# Designing a minibinder against a Pseudomonadota lactonase

The binder covers a surface of strands and loops on a lactonase from Pseudomonadota. Its helix 1 lies over a patch rich in phenylalanine and proline, helix 3 meets a largely aliphatic patch, and helix 4 crosses a cluster of polar and charged residues.

Target sequence: MNPDGSTPVVVLKPEQGFVPNDLVFDKFGGFYFTDFRGNSTTPAGGVYYMAPADRTITPVLQRLSLANGIGLSPDGTTLWVTESGRNLLHKIKLSDATTIAPLGSSIPYRFTGPAPDSLRVDREGNVYVAMMRQGRVMTFAPDGVPIGQILVPKRDQGGNLLSASVALSPTTRDIYIVSADSRATGTAGIFRAASVAPGFKLYSHD

Starting minibinder, 81 residues: SSGDMSREELIEYILDIAMPRVKGGDHADLAEKILAAKNMEELEDALKEVEKAMENADEEEQQFLRFLLKLIAALMQGFSS

Predicted starting complex, target first:
Amino acid sequence: MNPDGSTPVVVLKPEQGFVPNDLVFDKFGGFYFTDFRGNSTTPAGGVYYMAPADRTITPVLQRLSLANGIGLSPDGTTLWVTESGRNLLHKIKLSDATTIAPLGSSIPYRFTGPAPDSLRVDREGNVYVAMMRQGRVMTFAPDGVPIGQILVPKRDQGGNLLSASVALSPTTRDIYIVSADSRATGTAGIFRAASVAPGFKLYSHD
Amino acid sequence: SSGDMSREELIEYILDIAMPRVKGGDHADLAEKILAAKNMEELEDALKEVEKAMENADEEEQQFLRFLLKLIAALMQGFSS
């Protein structure tokens, strides 16, 4: 609090001890990132936005337990976030880069955990969430209703359960799943499956 | 315009946010290898190196290494199909 009683404008610096886990770029050349901190009783993580013009970091959503995956809808107005520590999928409607629209936040899905990890959004707005330790990716419609899942090979035998990351082809209906087999070291791999729709071009890809 | 930073420059900026505890340390060269990857095979090799590094990593190192997994995933979009 400033000496005059006004609330200070929070300008956060990179060295403040964030624990970034995932990020998504917006069309203005900035990015949102998740701060993977806290636990079930001390939700110390959140979502932050780095503005490209002056490189300021502004909080967007706070008090999340181990904020993890993050993605934007194609029009840039919906932000999706996984909260690993509470097994939640957040859907956040934005009125500008750092402001949640009135009544704009919701939790359309509560996962059986552990735990939601990486998140990506395709060009039709479908959401893909890698389920760390479950060997699968869950797929949601743009309204947050679950519409499917993708099982990593050998999951039914306990293999490849460390499904932590996903990526979407920007031009084809391909999804790449990064997973490892907890039963053996050095087994990390990239598995390919069909997505509902292609991804879309992130700003920095050009 | 406001979008003048390249994807590589933006990733380097987020690495600066991520690396205060590991900057110039054990995993900086791994982050550089990931950024230099030219094909899916090099990304797959980097992925295995990250997983191997996690075997002996403490909790904070593991958190940074998990971020590198997300970086690999972001880069795979440039080599897809």

All structures here are computed, so every effect on binding is a prediction rather than a measurement. Each step makes one or more swaps in the template, the best binder so far.

## Helix 4 and the target's Pro20 region

Step 1 combines L47Y in helix 3 with F67E in helix 4, and predicted affinity is far lower. In the template, Leu47 rests against target Val178, Ala188 and Gly189, while Phe67 covers target Pro20, Asn21 and Leu23. The variant cannot be placed reliably on the target. Crowding by tyrosine or burial of the glutamate's charge could be responsible, but their effects cannot be separated.

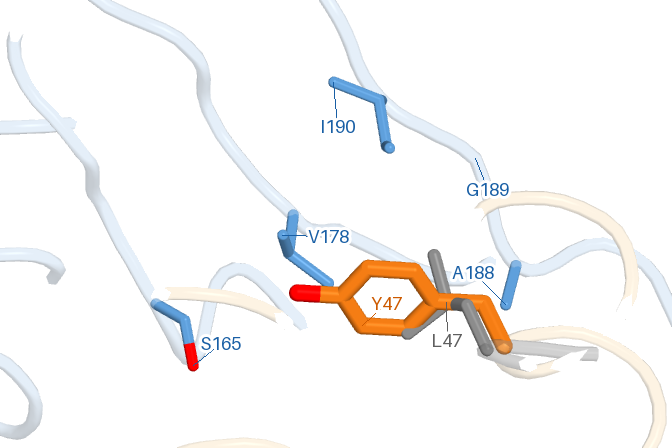
L47Y overlaid on the template's pose, with the old side chain gray, the new one orange and target residues, including Val178, Ala188 and Ile190, blue. Each close-up shows one of several predicted models, with close polar atoms joined by dashes; only those that persist from model to model count as bonds in the text.

Step 2, Q63F in helix 4, is expected to reduce affinity. The glutamine touches target Val19 and Phe36, whereas the ring keeps only Phe36. Contacts also rearrange around binder Tyr13, Met40 and Leu47. Extra hydrophobic surface apparently offers little here, even beside an aromatic partner, and Gln63 stays.

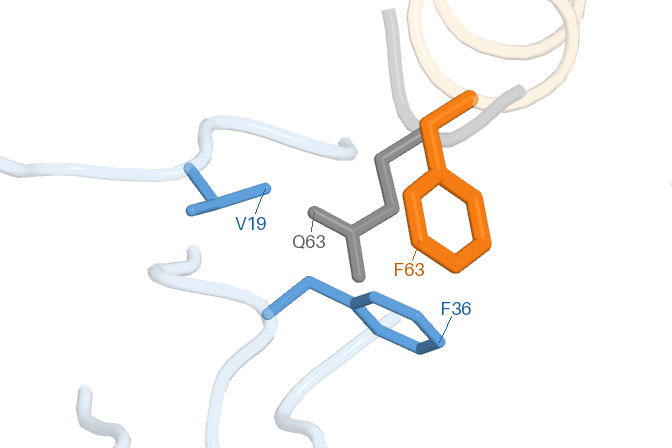
Q63F beside target Val19 and Phe36.

Step 3 makes F67I, which is predicted to be neutral. Isoleucine only grazes target Pro20, giving up the ring's contacts with Asn21 and Leu23. The binder shifts, and its Glu51 gains a hydrogen bond to the backbone of target Asp181, which may compensate. The ring seems dispensable, but a neutral result leaves the template unchanged.

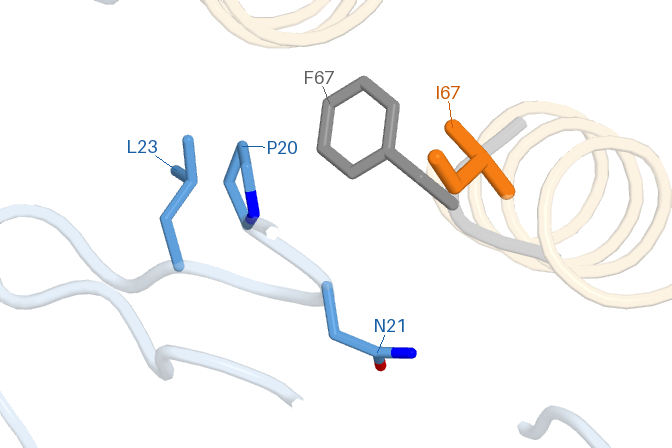
F67I with target Pro20, Asn21 and Leu23.

Step 4 pairs A18K in helix 1 with K70E in helix 4, for a large predicted loss. Binder Ala18 sits against target Pro20. Binder Lys70 hydrogen-bonds to target Asn21 and Asn68 and forms a salt bridge with Asp117. No dependable pose emerges for the variant. A glutamate facing target Asp22 and Asp117 would plausibly be repelled, though the long lysine at position 18 may also contribute.

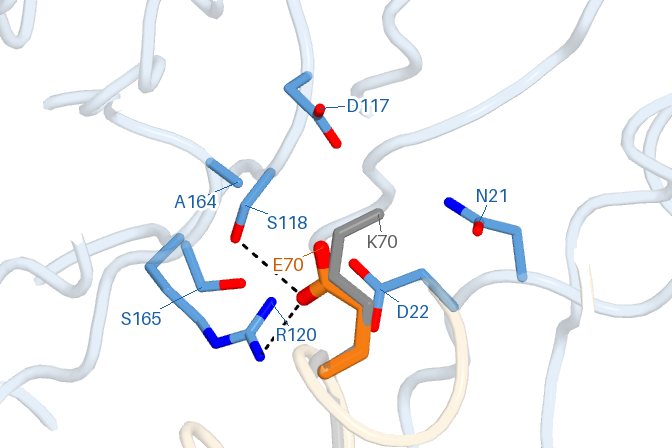
K70E among target Asn21, Asp22, Asp117 and Ser118.

## Helix 1 and the aromatic patch

In step 5, L10R in helix 1 and F67Y in helix 4 together lower predicted affinity. Leu10 lies against target Phe25 and Phe31; arginine leaves them to hydrogen-bond with target Tyr203. Binder Tyr67 retains target Pro20 and Asn21 but not Leu23, and the binder moves. Lost nonpolar packing is a likely cause, although neither swap is tested alone.

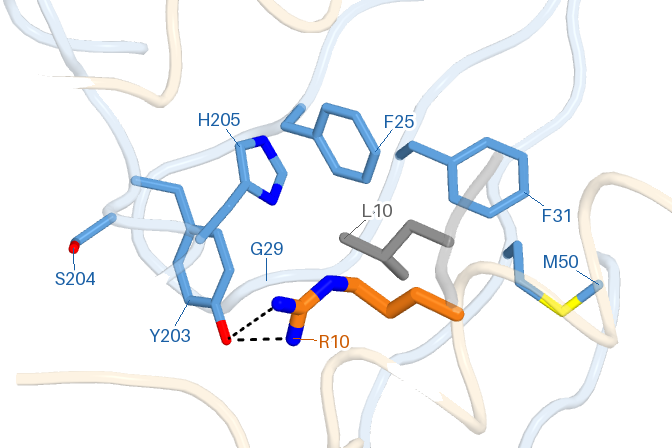
L10R with target Phe25, Phe31 and Tyr203.

Step 6 places R21K in the loop after helix 1, with essentially no change in predicted affinity. The arginine merely brushes target Gly17, Phe18 and Val19, and the lysine has no lasting partner. This fits a peripheral position whose charge is preserved.

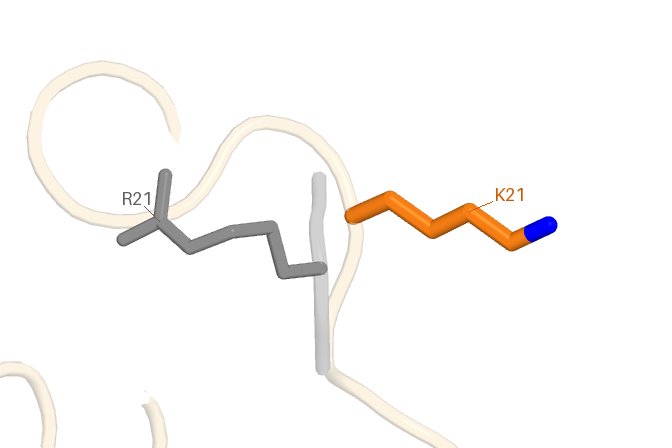
R21K, with the old binder overlaid on the new pose and no target residue near enough to draw.

Step 7, I14F in helix 1, leaves predicted affinity about level. Both side chains contact target Pro20, Phe31 and Phe33, and the ring trades Leu23 for Met50 and Ile57. The binder repositions, taking its Leu10 away from target Phe25. The patch appears to accommodate a ring, with gains and losses that cancel, and the template keeps Ile14.

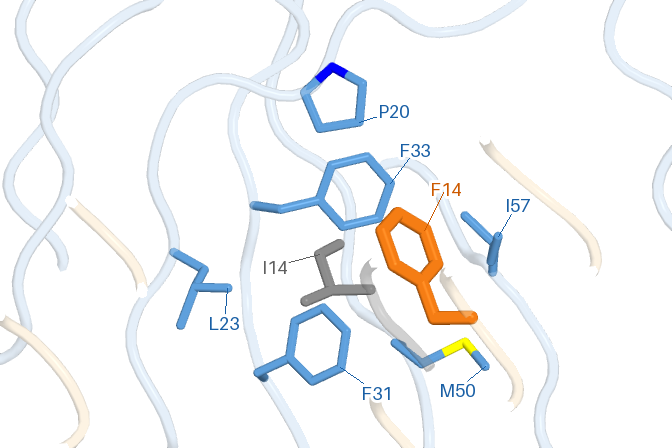
I14F among target Pro20, Leu23, Phe31, Phe33, Met50 and Ile57.

Step 8 introduces I17E one turn along the helix and is predicted to be deleterious. Ile17 nestles among target Pro14, Phe18, Pro20, Phe33 and Ile57. Glutamate abandons these for a salt bridge with target Lys13. An ion pair that competes with water probably cannot repay the loss of this hydrophobic packing.

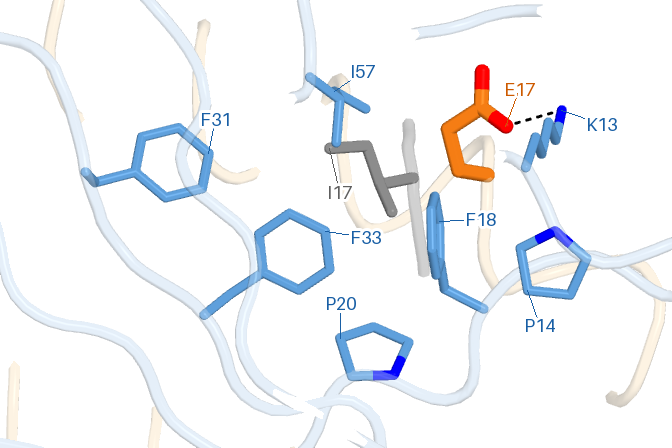
I17E with target Lys13, Pro14, Phe18, Pro20 and Phe33.

Step 9 joins Y13Q in helix 1 to M76L in helix 4, and the pair is predicted to be neutral. Tyr13 contacts target Phe31 and Met50 and hydrogen-bonds to the Arg55 backbone; glutamine simply leans on Arg55. Binder Leu76 keeps methionine's contacts with target Ala167 and Ile190 but loses Tyr176 and Val178. New hydrogen bonds to target Asp181 and Ser165 elsewhere may offset this. Neither swap is kept.

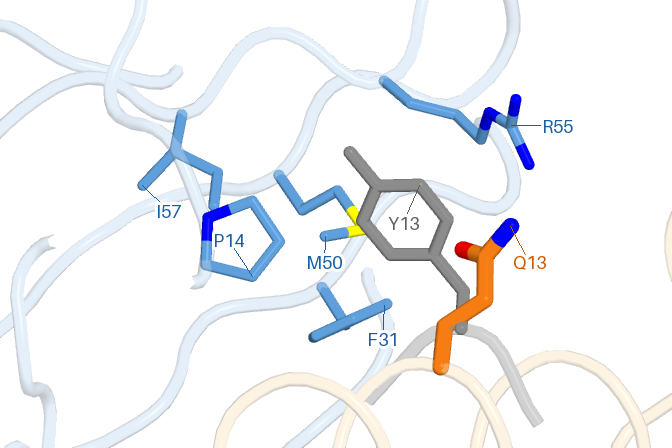
Y13Q near target Phe31, Met50 and Arg55.

## The binder's C-terminal region

Step 10 makes Q77E in helix 4 and S80L in the following loop, and predicted affinity is higher. Glu77 preserves glutamine's hydrogen bond to the backbone of target Leu168, and adds contact with Ala167 and a salt bridge with Arg120. Leu80 touches target Tyr176, as serine does, and also reaches Ser169. Charge pairing and a larger nonpolar surface are both plausible contributors. Both swaps enter the template.

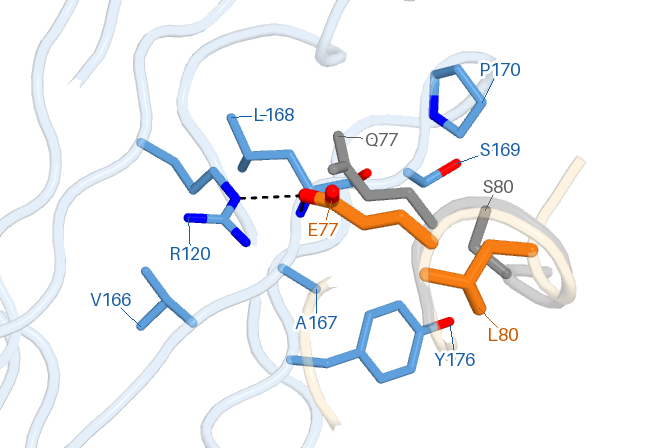
Q77E and S80L with target Arg120, Ala167, Leu168, Ser169 and Tyr176.

## Helix 1 and positions outside the contact surface

Step 11 tries Y13A with I14F, giving no clear predicted change. In this template, Tyr13 hydrogen-bonds to the backbone of target Val11 and Leu12, whereas alanine scarcely reaches target Phe31. At binder position 14, the ring keeps target Pro20 and exchanges Phe31 for Asp22, Leu23 and Phe33. The swaps may balance, or each may matter little. The template stands.

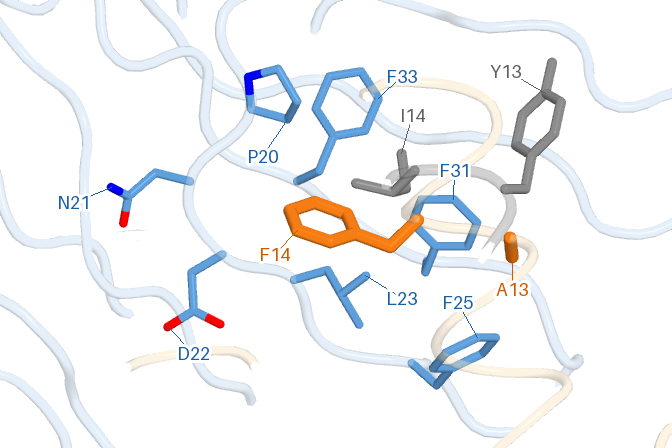
I14F and Y13A with target Pro20, Leu23, Phe31 and Phe33.

Step 12 puts R7E and Y13E into helix 1, and predicted affinity holds steady. Arg7 contacts target Phe25 and Ser204. Glu7 keeps Phe25, forms a salt bridge with target Lys201 and bonds through its backbone to target His205. Binder Glu13 loses the tyrosine's contacts. Tyr13 again looks replaceable, although a companion swap could be masking a cost each time.

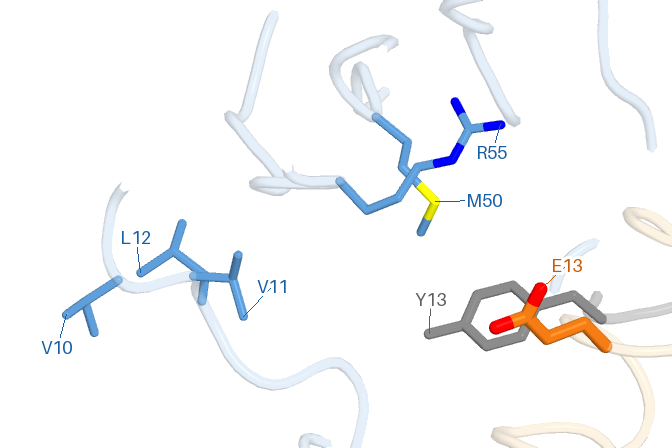
Y13E near target Val11, Leu12, Met50 and Arg55.

Step 13, D45K in helix 3 with F64V in helix 4, is expected neither to enhance nor to reduce affinity. Neither position engages the target consistently before or after, which probably explains why a charge reversal and the removal of a ring make so little difference.

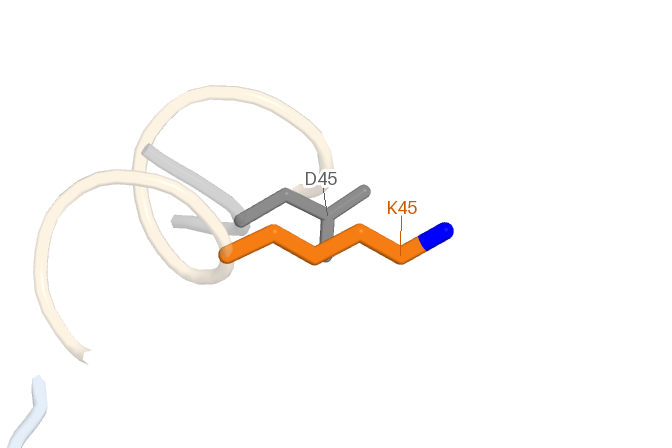
D45K, with no target residue close enough to show.

## The polar cluster and the start of helix 1

Step 14 combines R7M with K70Y and brings a predicted loss. Binder Met7 contacts target His205 in place of Phe25 and Ser204. Binder Tyr70 lies against target Asp22 and Leu23, without lysine's salt bridge to Asp117 or its hydrogen bonds to Asn21 and Asn68. Since position 7 tolerates a charge reversal in step 12, the missing lysine network is the likelier cause.

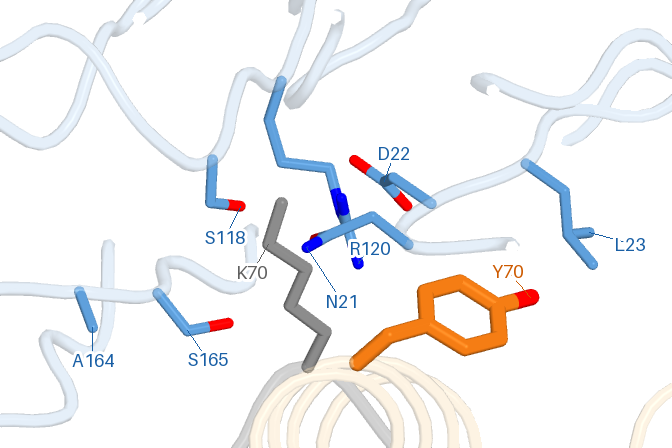
K70Y with target Asn21, Asp22, Leu23 and Ser118.

For step 15, R7P, predicted affinity is about the same. Proline keeps the contact with target Phe25 and meets His205 instead of Ser204. It often disrupts helices but is more easily accepted at their start, which may explain the tolerance here. The template retains Arg7.

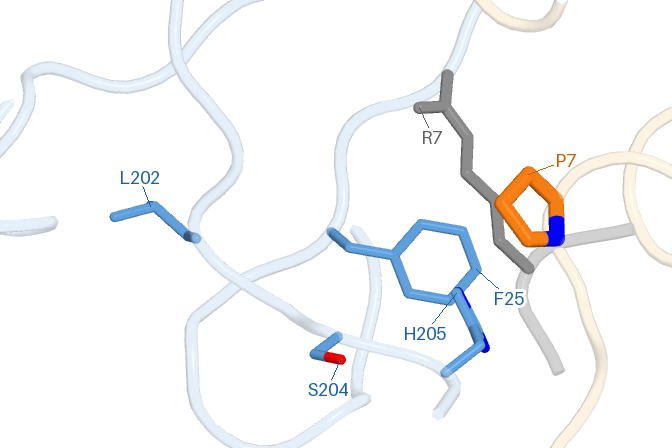
R7P beside target Phe25, Ser204 and His205.

## Helix 1 along the target's Pro20 loop

Step 16, A18N in helix 1, is expected to enhance affinity. Alanine only rests against target Pro20, while asparagine hydrogen-bonds to its backbone. A short amide is well suited to donate to a proline carbonyl, and this bond plausibly underlies the predicted gain. Other contacts change too, with binder Leu10 reaching target Leu23 and binder Met54 reaching target Leu162. Asn18 is carried forward.

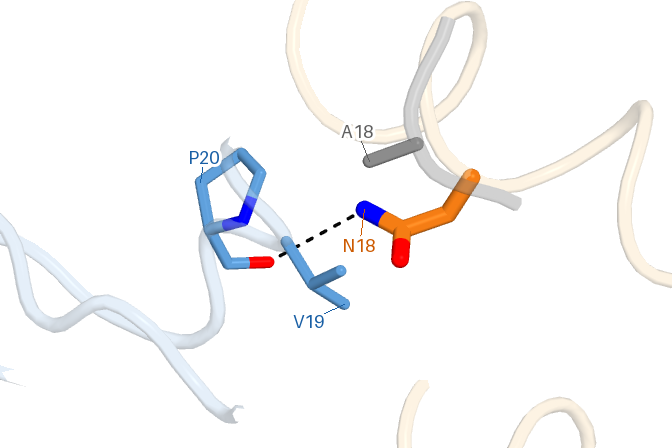
A18N with target Val19 and Pro20, the old binder overlaid on the new pose.

Step 17 couples I17F in helix 1 with M54H in helix 3, and the predicted effect is neutral. Phe17 keeps isoleucine's contacts with target Pro14 and Pro20 and adds Leu12 and Lys13. Binder His54 touches target Leu162, just as methionine does. Position 17 seems to accept another hydrophobic residue, but the wider contact brings no evident advantage in this pair. Neither swap is adopted.

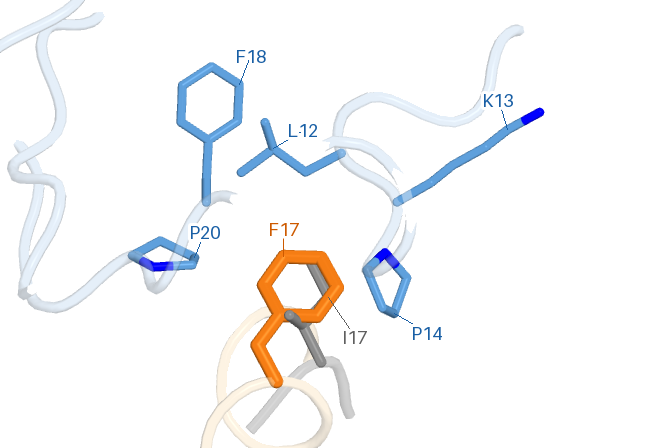
I17F with target Leu12, Lys13, Pro14 and Pro20.

Step 18 pairs I14F with G78R in helix 4, a combination predicted to be beneficial. Ile14 here contacts only target Pro20, while the ring also spans Asn21, Asp22, Leu23 and Phe33. Binder position 78 has no persistent target contact as either glycine or arginine. The contacts point toward Phe14, yet I14F gives no predicted gain in steps 7 and 11. The template's new Asn18 may alter its fit, or Arg78 may act indirectly, for instance by favoring a helix more than glycine does. Both swaps are kept.

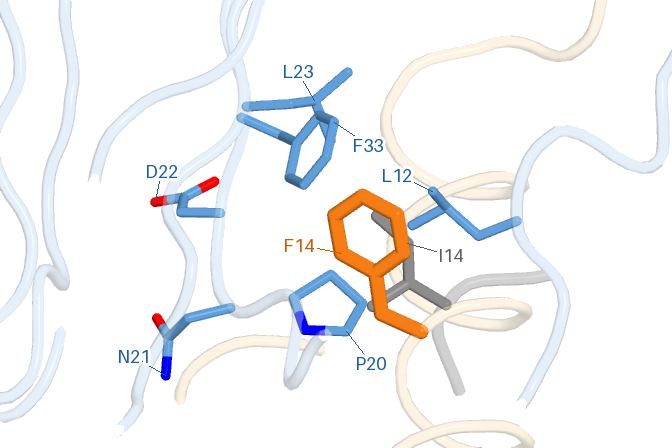
I14F with target Pro20, Asn21, Asp22, Leu23 and Phe33.

## The whole interface

The best design comes from step 18 and carries I14F, A18N, Q77E, G78R and S80L. Its predicted affinity is far higher than that of the start, and its interface is modeled with confidence.

Final sequence: SSGDMSREELIEYFLDINMPRVKGGDHADLAEKILAAKNMEELEDALKEVEKAMENADEEEQQFLRFLLKLIAALMERFLS

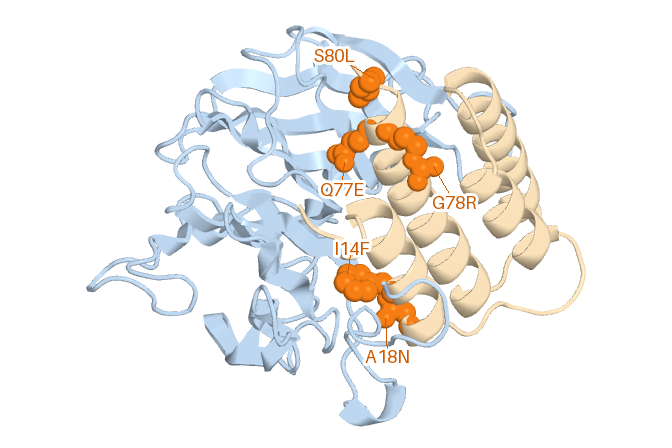
The final complex, with the target pale blue, the binder pale orange and side chains that differ from the start as orange spheres.

On helix 1, the predictions favor hydrophobic side chains at binder positions 10, 14 and 17, covering target Pro20, Leu23, Phe25, Phe31 and Phe33. They also favor asparagine at 18, bonded to the target's Pro20 backbone. Phenylalanine at 14 is part of a predicted gain only alongside Asn18 and Arg78.

On helix 4, they favor complementary charges: lysine at 70 for target Asp22, Asp117 and the nearby asparagines, and glutamate at 77 for target Arg120, together with leucine at 80 against target Tyr176. Binder Met40, Leu47 and Met76 cover the nonpolar patch around target Val178 and Ile190, and binder Glu51 bonds to the backbone of the adjoining target loop, though no step isolates these positions.

Binder positions 7, 13, 21, 45 and 64 appear more permissive, and 67 accepts isoleucine. The predictions argue against glutamate at 17 and phenylalanine at 63. On the less direct evidence of paired swaps, they also discourage replacing Lys70, enlarging Leu47 to tyrosine, or placing charges at 10, 18 and 67.